# A nanobody for the RaiA surface: pairing a strand, a charged helix and a greasy tail

## The chemical problem

The target is the ribosome-associated translation inhibitor RaiA from a member of the Patescibacteria group. RaiA proteins bind ribosomes and damp down translation. The binder is a nanobody, a single antibody domain that makes most of its contacts through three loops, CDR1 to CDR3. Both chains are numbered sequentially from the first residue shown.

Target sequence: MRNLKIQGINMEVTPAIDQHFREKLNVLDKYIDQSDESVECNARVSKETGRAGDMFKAEVSLHTAGKNFGAVAENADMYVAIDDVKEAVERKIISYKDKKRSIFKRGASKAKDLLRGFKKF

Starting binder sequence: QVQLVESGGGLVQPGGSLRLSCAASGFAAYLDAMAWFRQAPGKEREGVSWLSTDDGSTTYVDSVKDRFTISRHNANNTVYLQMNMLKPEDTAIYYCAARLEYYRSSKPIVSDYWGQGTQVTVSS

Co-folded model of the target and the binder:
């Protein structure tokens, strides 16, 4: 993954976390045009100490070919959060490529269909 | 955690224009969609416009098509609704909404977030 930056918020990015995140995000290289010099990937790991113990968050923002793909995952295990955030980003990339724009535009002939699922307060 | 703040509402004459803004804090790069809804007095809340943040695609309810434009600044999490050729039937409280899909404990979660609303009044 070119231009990958990994940051920690309220926690250390250990060499093991850094390596695991890089290895997982490198799997996404197959979706990226290798000649695209504008590619940027920002990854964050954070720890939230709570009442029921620690919760870890992994965040990814990938800019490629003028598009942004991002995801968030939370888990009691940091490495599982990293695995999940990579899977979430990958699914968004595949969905974009396979279904062209997204089901939001193609599958909705009426605003009612697009807005289904938004919940009132 | 996620906050949406609308602004730009007010009183305007028929045929006039307003621009609504919605600022999202806390999740800049991760929102999957942003939308505008409205609720007129005595009516149910209805969708107005939808924007997908991954490809920038937009959709509008028929009653506002060609009059309203949803847009987003790339550099920040601000979405706009430009409202032109306003009519008295556009009078409503306008709500910003956002959708975030994320994983919690290896389960996919969809969360919808709502602003507090901004009043738009179109009066002759």
């Amino acid at each position: 993954m070119r231009n990958l930056k990994i940051q920690g918020i309220n926690m250390e990015v250990t060499p093991a976390i850094d390596q695991h995140f890089r290895e997982k995000l490198n799997v996404l290289d197959k979706y990226i045009d290798q000649s695209d010099e504008s590619v940027e990937c920002n990854a964050r790991v954070s720890k939230e100490t709570g009442r029921a113990g620690d919760m870890f968050k992994a965040e990814v923002s990938l800019h490629t070919a003028g598009k942004n793909f991002g995801a968030v995952a939370e888990n009691a295990d940091m490495y599982v959060a990293i695995d999940d955030v990579k899977e979430a980003v990958e699914r968004k990339i595949i969905s974009y490529k396979d279904k062209k724009r997204s089901i939001f535009k193609r599958g909705a002939s009426k605003a009612k269909d697009l807005l289904r699922g938004f919940k009132k307060f | 955690q996620v906050q949406l703040v609308e602004s730009g509402g007010g009183l305007v004459q028929p045929g006039g224009s307003l621009r609504l803004s919605c600022a999202a804090s806390g999740f800049a790069a991760y929102l999957d969609a942003m939308a505008w809804f409205r609720q007129a007095p005595g009516k149910e809340r209805e969708g107005v416009s939808w924007l997908s943040t991954d490809d920038g695609s937009t959709t509008y309810v028929d009653s506002v098509k060609d009059r309203f434009t949803i847009s987003r600044h790339n550099a920040n999490n601000t979405v706009y609704l430009q409202m032109n050729m306003l009519k008295p039937e556009d009078t409503a409280i306008y709500y910003c909404a956002a959708r975030l899909e994320y994983y919690r404990s290896s389960k996919p979660i969809v969360s919808d977030y709502w602003g507090q609303g901004t009043q738009v009044t179109v009066s002759s």

The site on the target asks for three kinds of chemistry at once. One part is a strand region, including Met55 to Glu59 and Lys67 to Asn75, whose backbone can pair with a binder loop. The second is a helical face with both charges, among them Asp84, Arg91, Lys92 and Lys99. The third is the greasy C-terminal end, with Leu114, Leu115, Phe118 and Phe121.

The starting binder meets all three. Its Tyr103 pairs backbone to backbone with target Val72 and Glu74, its Asp32 forms a salt bridge with target Lys92, and its Phe37 and Trp50 rest against the greasy end.

The structures and the effects on binding are all computed, read from how a structure prediction model judges each interface; nothing here is measured.

Each round makes two substitutions in the running best, and the pair is kept only if the prediction improves. Try to guess each outcome before reading on.

## Round 1: p.Ala28Thr with p.Arg104Tyr

Ala28, in CDR1, has no steady contact with the target. Arg104, in CDR3, forms a salt bridge with target Glu74.

Entry for the p.Ala28Thr, p.Arg104Tyr variant: predicted verdict, improved binder, by a plain margin. Both substitutions are carried forward. Thr28 now hydrogen-bonds to target Glu59, while Tyr104 lies against Met55 and Glu74. Binder Ala35 also gains contact with Phe118. A likely reason is that the new side chains add a polar contact and an aromatic one, but the round cannot divide the credit.

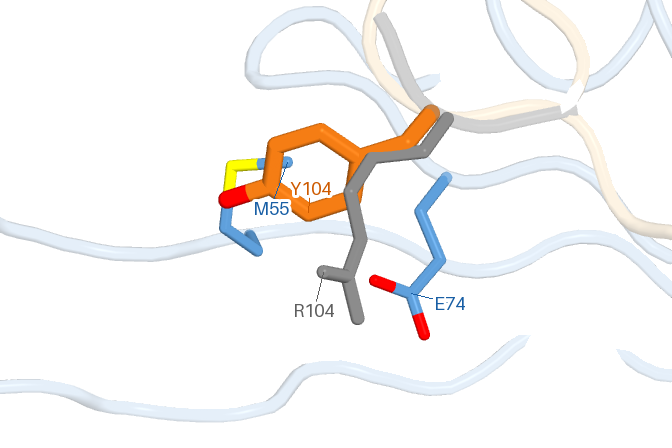
Close-up of p.Arg104Tyr, with the old side chain in gray, the new one in orange and target residues Met55 and Glu74 in blue. These views use one predicted model apiece and draw its polar contacts as dashes; the discussion ignores those that don't recur across predictions.

## Round 2: p.Thr53Ser with p.Ser111Ala

Thr53, in CDR2, only grazes target Asn68. Ser111, late in CDR3, has no steady target contact.

For the p.Thr53Ser, p.Ser111Ala variant, the predicted binding affinity declines sharply, and the running best stands. The model finds no placement it trusts, so there are no new contacts to read. Both changes are small and the old contacts were slight, so the contacts do not explain the size of the drop.

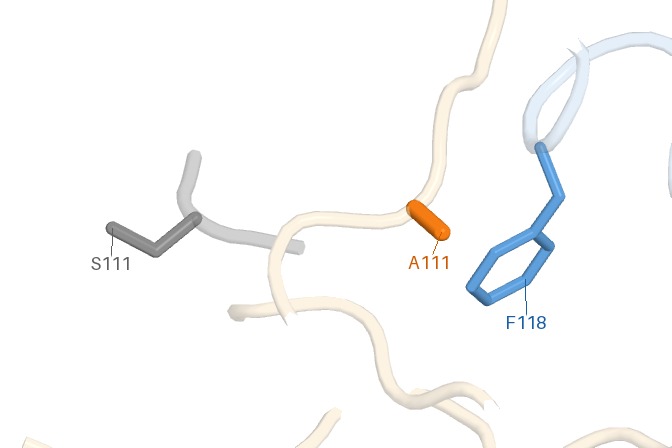
Close-up of p.Ser111Ala near target Phe118, with the variant laid onto the earlier design's pose.

## Round 3: p.Thr28Gly with p.Ser105Gly

Thr28 holds its hydrogen bond to target Glu59. Ser105, in CDR3, pairs backbone to backbone with target Glu74.

The p.Thr28Gly, p.Ser105Gly variant looks like a far worse binder than the running best, as modelled, and neither glycine is kept. Again no reliable pose emerges. Glycine has no side chain to reach Glu59 and makes a loop more flexible, which may be the trouble, though the two sites are not separated.

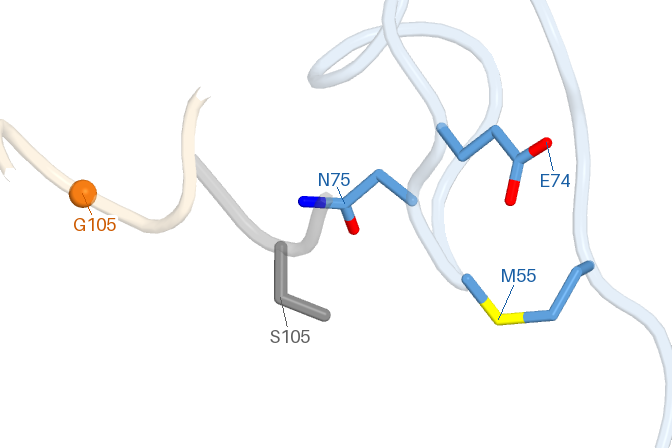
Close-up of p.Ser105Gly with target residues Met55, Glu74 and Asn75, the variant laid onto the earlier design's pose.

## Round 4: p.Tyr103Lys with p.Asp112Leu

Tyr103, in CDR3, pairs through its backbone with target Val72 and Glu74, rests on Ala73, Ala88 and Arg91, and hydrogen-bonds to Arg91. Asp112, near the end of CDR3, lies against Phe118.

Entry for the p.Tyr103Lys, p.Asp112Leu variant: predicted verdict, impaired binder, by a plain margin. The running best is unchanged. Lys103 gains a salt bridge with target Glu87 and keeps the backbone pairing with Glu74, but loses the one with Val72. Leu112 touches both Phe118 and Phe121, and the whole pose shifts. Perhaps the new charge pair does not repay the loss of the aromatic ring.

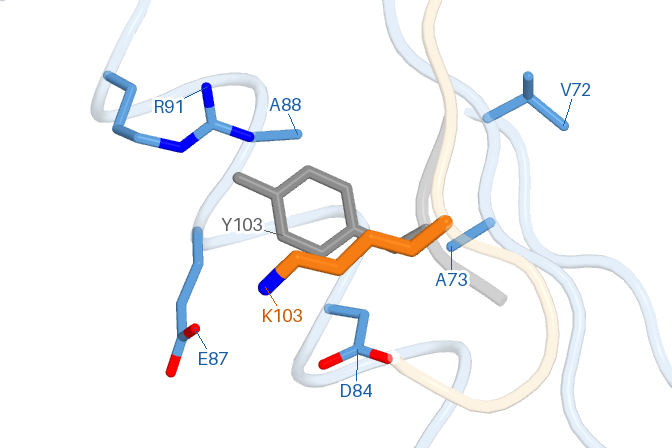
Close-up of p.Tyr103Lys with target residues Val72, Ala73, Asp84, Glu87, Ala88 and Arg91.

## Round 5: p.Tyr104His with p.Asp112Ser

Tyr104, carried since the first round, lies against target Met55 and Glu74. Asp112 is again in contact with Phe118.

For the p.Tyr104His, p.Asp112Ser variant, the predicted affinity falls a long way, and both substitutions are dropped. The model offers no dependable pose. Histidine is smaller and more polar than tyrosine, so it may suit Met55 less well, but the change at 112 could matter as much.

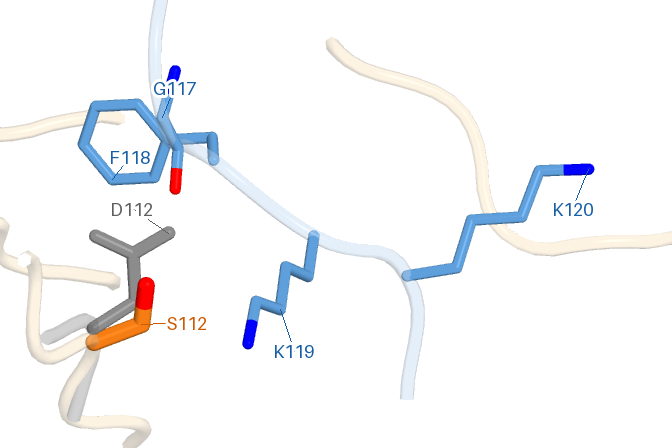
Close-up of p.Asp112Ser with target residues Gly117, Phe118, Lys119 and Lys120.

## Round 6: p.Pro108Arg with p.Ser111Ala

Pro108, in CDR3, has no steady target contact, and neither does Ser111. Alanine at 111 has been tried before, with a different partner. The arginine would bring a positive charge to a site that already holds target Arg91.

The p.Pro108Arg, p.Ser111Ala variant looks like a far better binder than the running best, by prediction, and both substitutions are carried forward. Arg108 does sit close to Arg91, like charge beside like charge, and rests against it. Meanwhile binder Glu101 gains a salt bridge with the same Arg91, which may offset the repulsion. Ala111 still touches nothing steadily. Its presence here shows that alanine at 111 is not harmful in every setting.

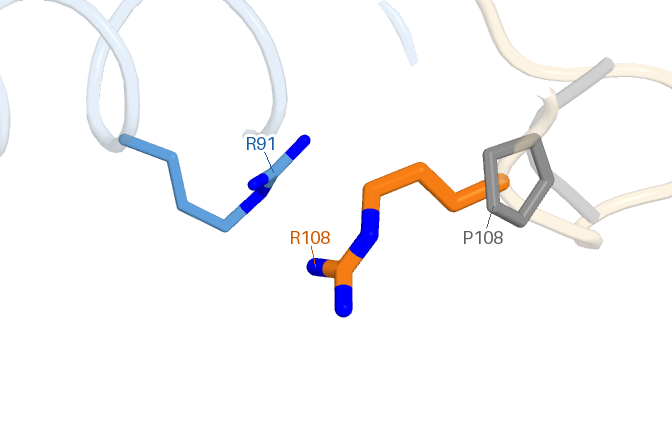
Close-up of p.Pro108Arg beside target Arg91.

## Round 7: p.Tyr30Phe with p.Tyr103Asn

Tyr30, in CDR1, lies on target Phe69 and Gly70. Tyr103 keeps its backbone pairing with Val72 and Glu74 and rests on Ala73, Asp84 and Ala88.

Entry for the p.Tyr30Phe, p.Tyr103Asn variant: predicted verdict, heavily impaired binder. The running best stays. No trustworthy pose is returned. Phenylalanine keeps the ring at 30, whereas asparagine removes the one at 103, so the second change looks the more costly, though this is only an inference.

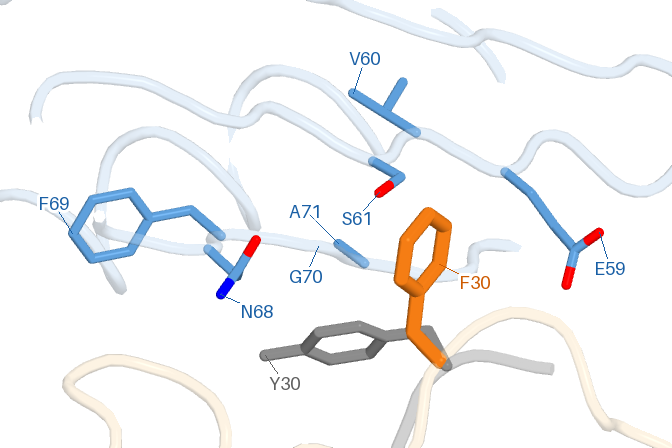
Close-up of p.Tyr30Phe with target residues including Glu59, Asn68, Phe69, Gly70 and Ala71, the variant laid onto the earlier design's pose.

## Round 8: p.Thr53Ser with p.Ser106Gly

Thr53 has its slight contact with target Asn68. Ser106, in CDR3, hydrogen-bonds to target Asn75 and Asp84, and its backbone also bonds to Asp84.

For the p.Thr53Ser, p.Ser106Gly variant, the predicted affinity declines plainly, and neither substitution is kept. Ser53 grazes Asn68 just as threonine did. Gly106 stays near Asn75 and Asp84 but loses the hydrogen bonds, probably in part because it has no side chain to make them.

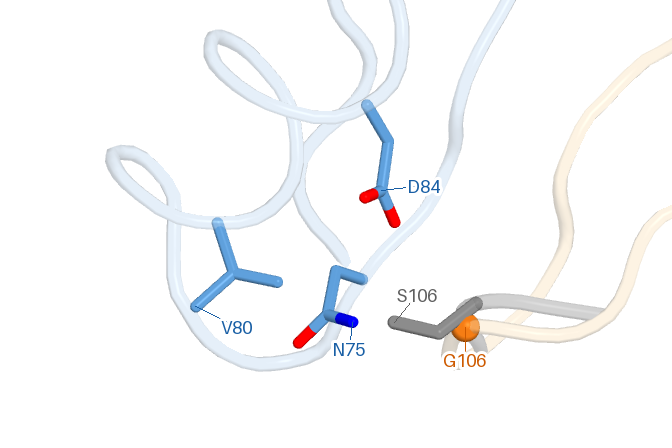
Close-up of p.Ser106Gly with target residues Asn75, Val80 and Asp84.

## Round 9: p.Tyr103Met with p.Ser106Tyr

Tyr103 and Ser106 hold the contacts just described, side by side on the strand and Asp84.

The p.Tyr103Met, p.Ser106Tyr variant looks like a much worse binder than the running best, according to the model, and the running best is retained. Its pose cannot be trusted. Methionine is greasy but not aromatic, and tyrosine is far bulkier than serine; either mismatch could contribute.

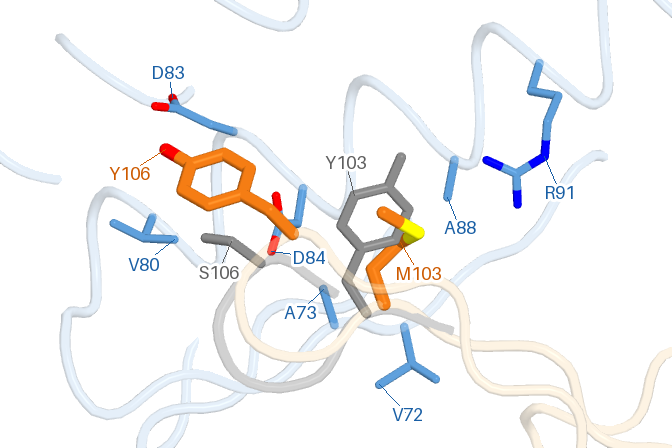
Close-up of p.Tyr103Met and p.Ser106Tyr with target residues including Val72, Ala73, Asp84, Ala88 and Arg91.

## Round 10: p.Thr28Leu with p.Arg99Ser

Thr28 hydrogen-bonds to target Glu59 and touches Val72. Arg99, in CDR3, reaches the backbone of target Gly117 with a side-chain hydrogen bond and lies against Phe118.

Entry for the p.Thr28Leu, p.Arg99Ser variant: predicted verdict, severely impaired binder. Both substitutions are discarded, and no settled pose is available. Leucine cannot hydrogen-bond through its side chain, and serine is much shorter than arginine, so contacts at both ends of the site are plausibly at risk.

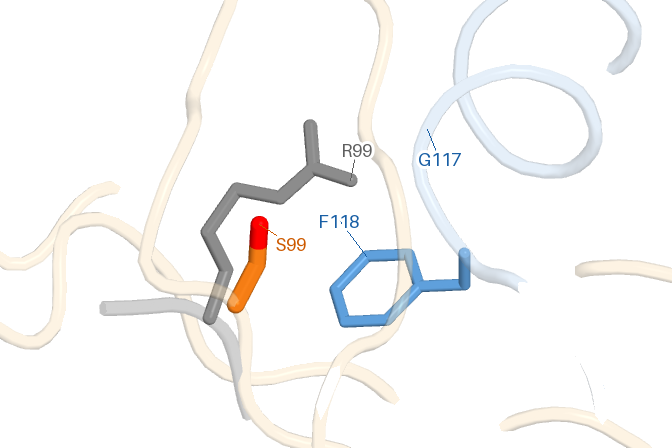
Close-up of p.Arg99Ser with target residues Gly117 and Phe118, the variant laid onto the earlier design's pose.

## Round 11: p.Thr28Lys with p.Thr59Asp

Thr28 is as before. Thr59, in CDR2, makes only marginal contact with target Lys110.

For the p.Thr28Lys, p.Thr59Asp variant, the predicted affinity drops steeply, so the running best holds. Lys28 loses the bond to Glu59 and merely brushes Lys57 and Val72; Asp59 touches nothing steadily. Binder Asp55 gains a salt bridge with Lys99, but Phe27 loses Val72 and Glu74, and Tyr30 loses Phe69. Like charges at Lys28 and Lys57 may be part of the cause.

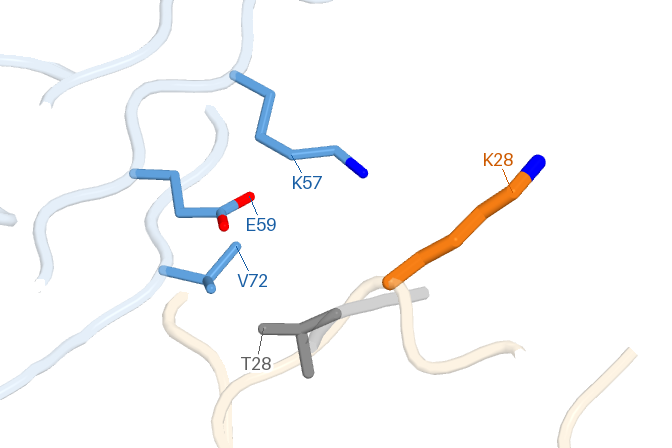
Close-up of p.Thr28Lys with target residues Lys57, Glu59 and Val72.

## Round 12: p.Thr53Tyr with p.Ser106Gln

Thr53 still grazes Asn68, and Ser106 still bonds to Asn75 and Asp84.

The p.Thr53Tyr, p.Ser106Gln variant looks like a far worse binder than the running best, in the model's estimate, and is set aside. It yields no reliable pose. Glutamine can hydrogen-bond as serine does, so size may be the problem, at either position or both.

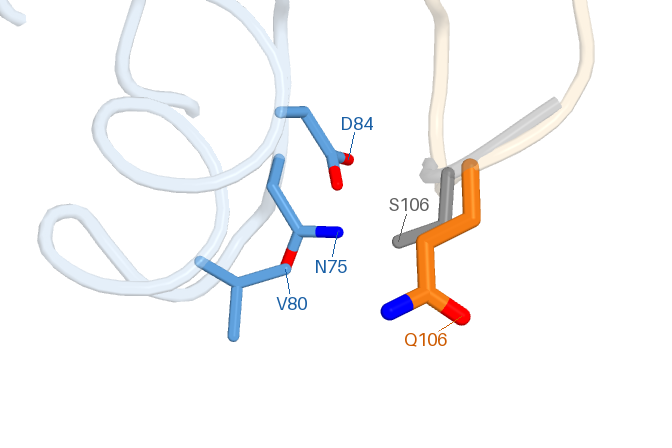
Close-up of p.Ser106Gln with target residues Asn75, Val80 and Asp84.

## Round 13: p.Tyr30Thr with p.Asp32Tyr

Tyr30 lies on target Phe69 and Gly70. Asp32, also in CDR1, holds the salt bridge with target Lys92.

Entry for the p.Tyr30Thr, p.Asp32Tyr variant: predicted verdict, badly impaired binder. Nothing is carried forward, and the pose is not dependable. The pair removes an aromatic ring beside Phe69 and a negative charge facing Lys92, a plausible double loss.

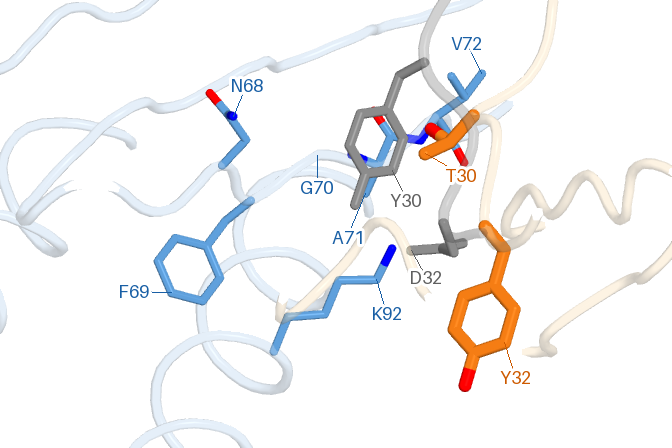
Close-up of p.Tyr30Thr and p.Asp32Tyr with target residues including Phe69, Gly70, Val72 and Lys92.

## Round 14: p.Phe27Trp with p.Asp55Ile

Phe27, in CDR1, touches target Lys57, Val72 and Glu74, and its backbone bonds to Lys57. Asp55, in CDR2, lies against Lys67 and Tyr96.

For the p.Phe27Trp, p.Asp55Ile variant, the predicted affinity falls greatly, and the running best survives. Trp27 touches the same three residues but without the backbone bond. Ile55 trades Lys67 for Lys99. Tyr30 now bonds to Glu59, while Thr28 loses that bond. The larger tryptophan may be disturbing its neighbors in CDR1.

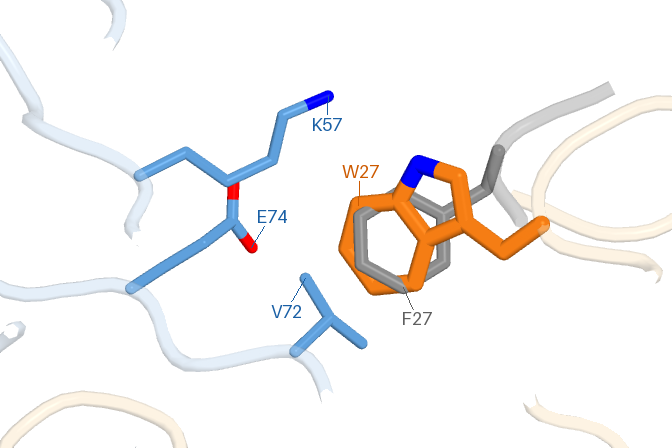
Close-up of p.Phe27Trp with target residues Lys57, Val72 and Glu74, the old binder laid onto the new pose.

## Round 15: p.Asp55Glu with p.Ser106Gly

Asp55 and Ser106 start from the contacts already described. Glutamate keeps the charge at 55 and adds length.

The p.Asp55Glu, p.Ser106Gly variant looks like a much worse binder than the running best, again as a prediction, and is not adopted. Glu55 keeps Tyr96 but loses Lys67, and Gly106 again loses its hydrogen bonds. The pose shifts, and both Glu101 and Arg108 lose their contacts with Arg91. Charge alone evidently does not preserve the modelled fit.

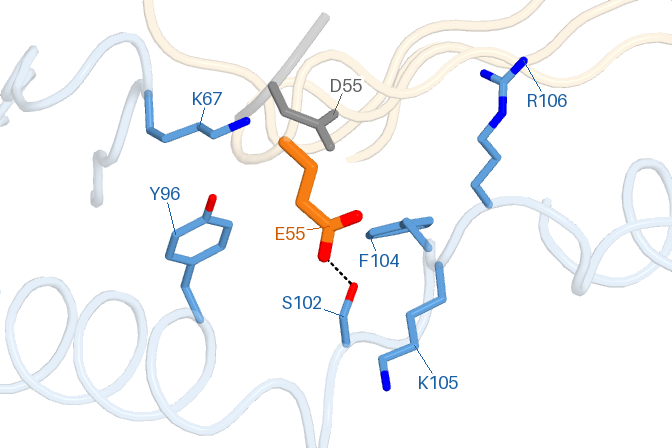
Close-up of p.Asp55Glu with target residues including Lys67, Tyr96, Ser102 and Phe104.

## Round 16: p.Arg99Ser with p.Ser105Thr

Arg99 holds Gly117 and Phe118; Ser105 pairs through its backbone with Glu74.

Entry for the p.Arg99Ser, p.Ser105Thr variant: predicted verdict, strongly impaired binder. The running best does not change, and no firm pose is found. Threonine still has a backbone to pair with Glu74, so the contacts give no clear reason at 105; the loss of arginine's reach at 99 is the simpler suspicion.

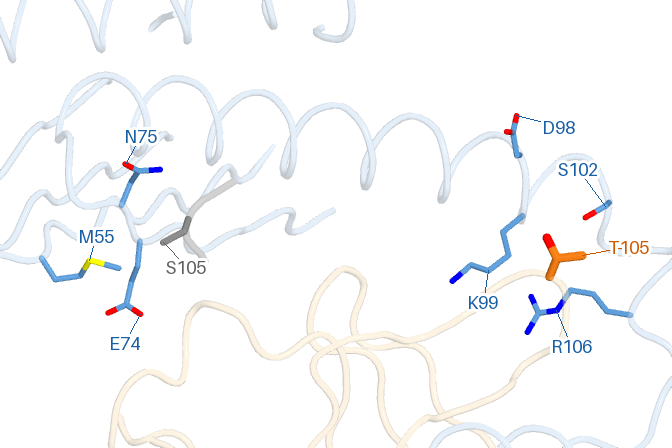
Close-up of p.Ser105Thr with target residues including Met55, Glu74, Asn75 and Lys99, the variant laid onto the earlier design's pose.

## The overall best

The best design is the one from Round 6, carrying p.Ala28Thr, p.Arg104Tyr, p.Pro108Arg and p.Ser111Ala. It is predicted to bind far better than the start, and its interface is modelled with confidence.

Final binder sequence: QVQLVESGGGLVQPGGSLRLSCAASGFTAYLDAMAWFRQAPGKEREGVSWLSTDDGSTTYVDSVKDRFTISRHNANNTVYLQMNMLKPEDTAIYYCAARLEYYYSSKRIVADYWGQGTQVTVSS

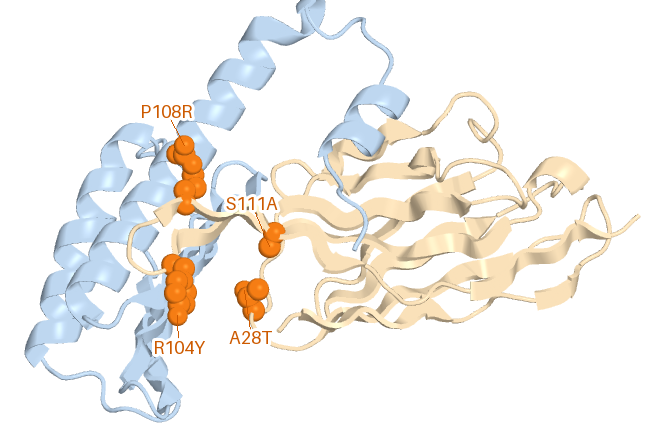
The whole final complex, with the target in pale blue, the binder in pale orange and the side chains that differ from the start as orange spheres.

## What this target wants from a binder

Every round changes two residues, so these lessons are what the predictions favor, not isolated effects.

Along the strand, they favor tyrosine at 103 and 104. Lysine, asparagine and methionine at 103 all fare worse, as does histidine at 104. Position 28 favors a small side chain that can hydrogen-bond to Glu59: glycine, leucine and lysine all do badly there. Serine at 106 suits Asn75 and Asp84 better than glycine, tyrosine or glutamine, which suggests a need for both small size and polarity. Phenylalanine at 27 and tyrosine at 30 are also best left alone, though the evidence is thinner.

Against the helix, the predictions favor acids facing the positive charges: Asp32 toward Lys92, Glu101 toward Arg91, and Asp55 near Lys67, where neither a longer acid nor a greasy residue helps. Arg108 is a reminder that a like charge nearby can be tolerated when an acid is close too.

At the greasy end, keep Phe37 and Trp50, which are never varied here, and keep Arg99, since both rounds that shorten it to serine fare far worse. Asp112 also seems worth keeping, even though leucine there touches more of the tail.

Above all, avoid trading a side chain that fits for one that merely adds a contact, and avoid bulk or extra flexibility in the CDR3 stretch that pairs with the strand.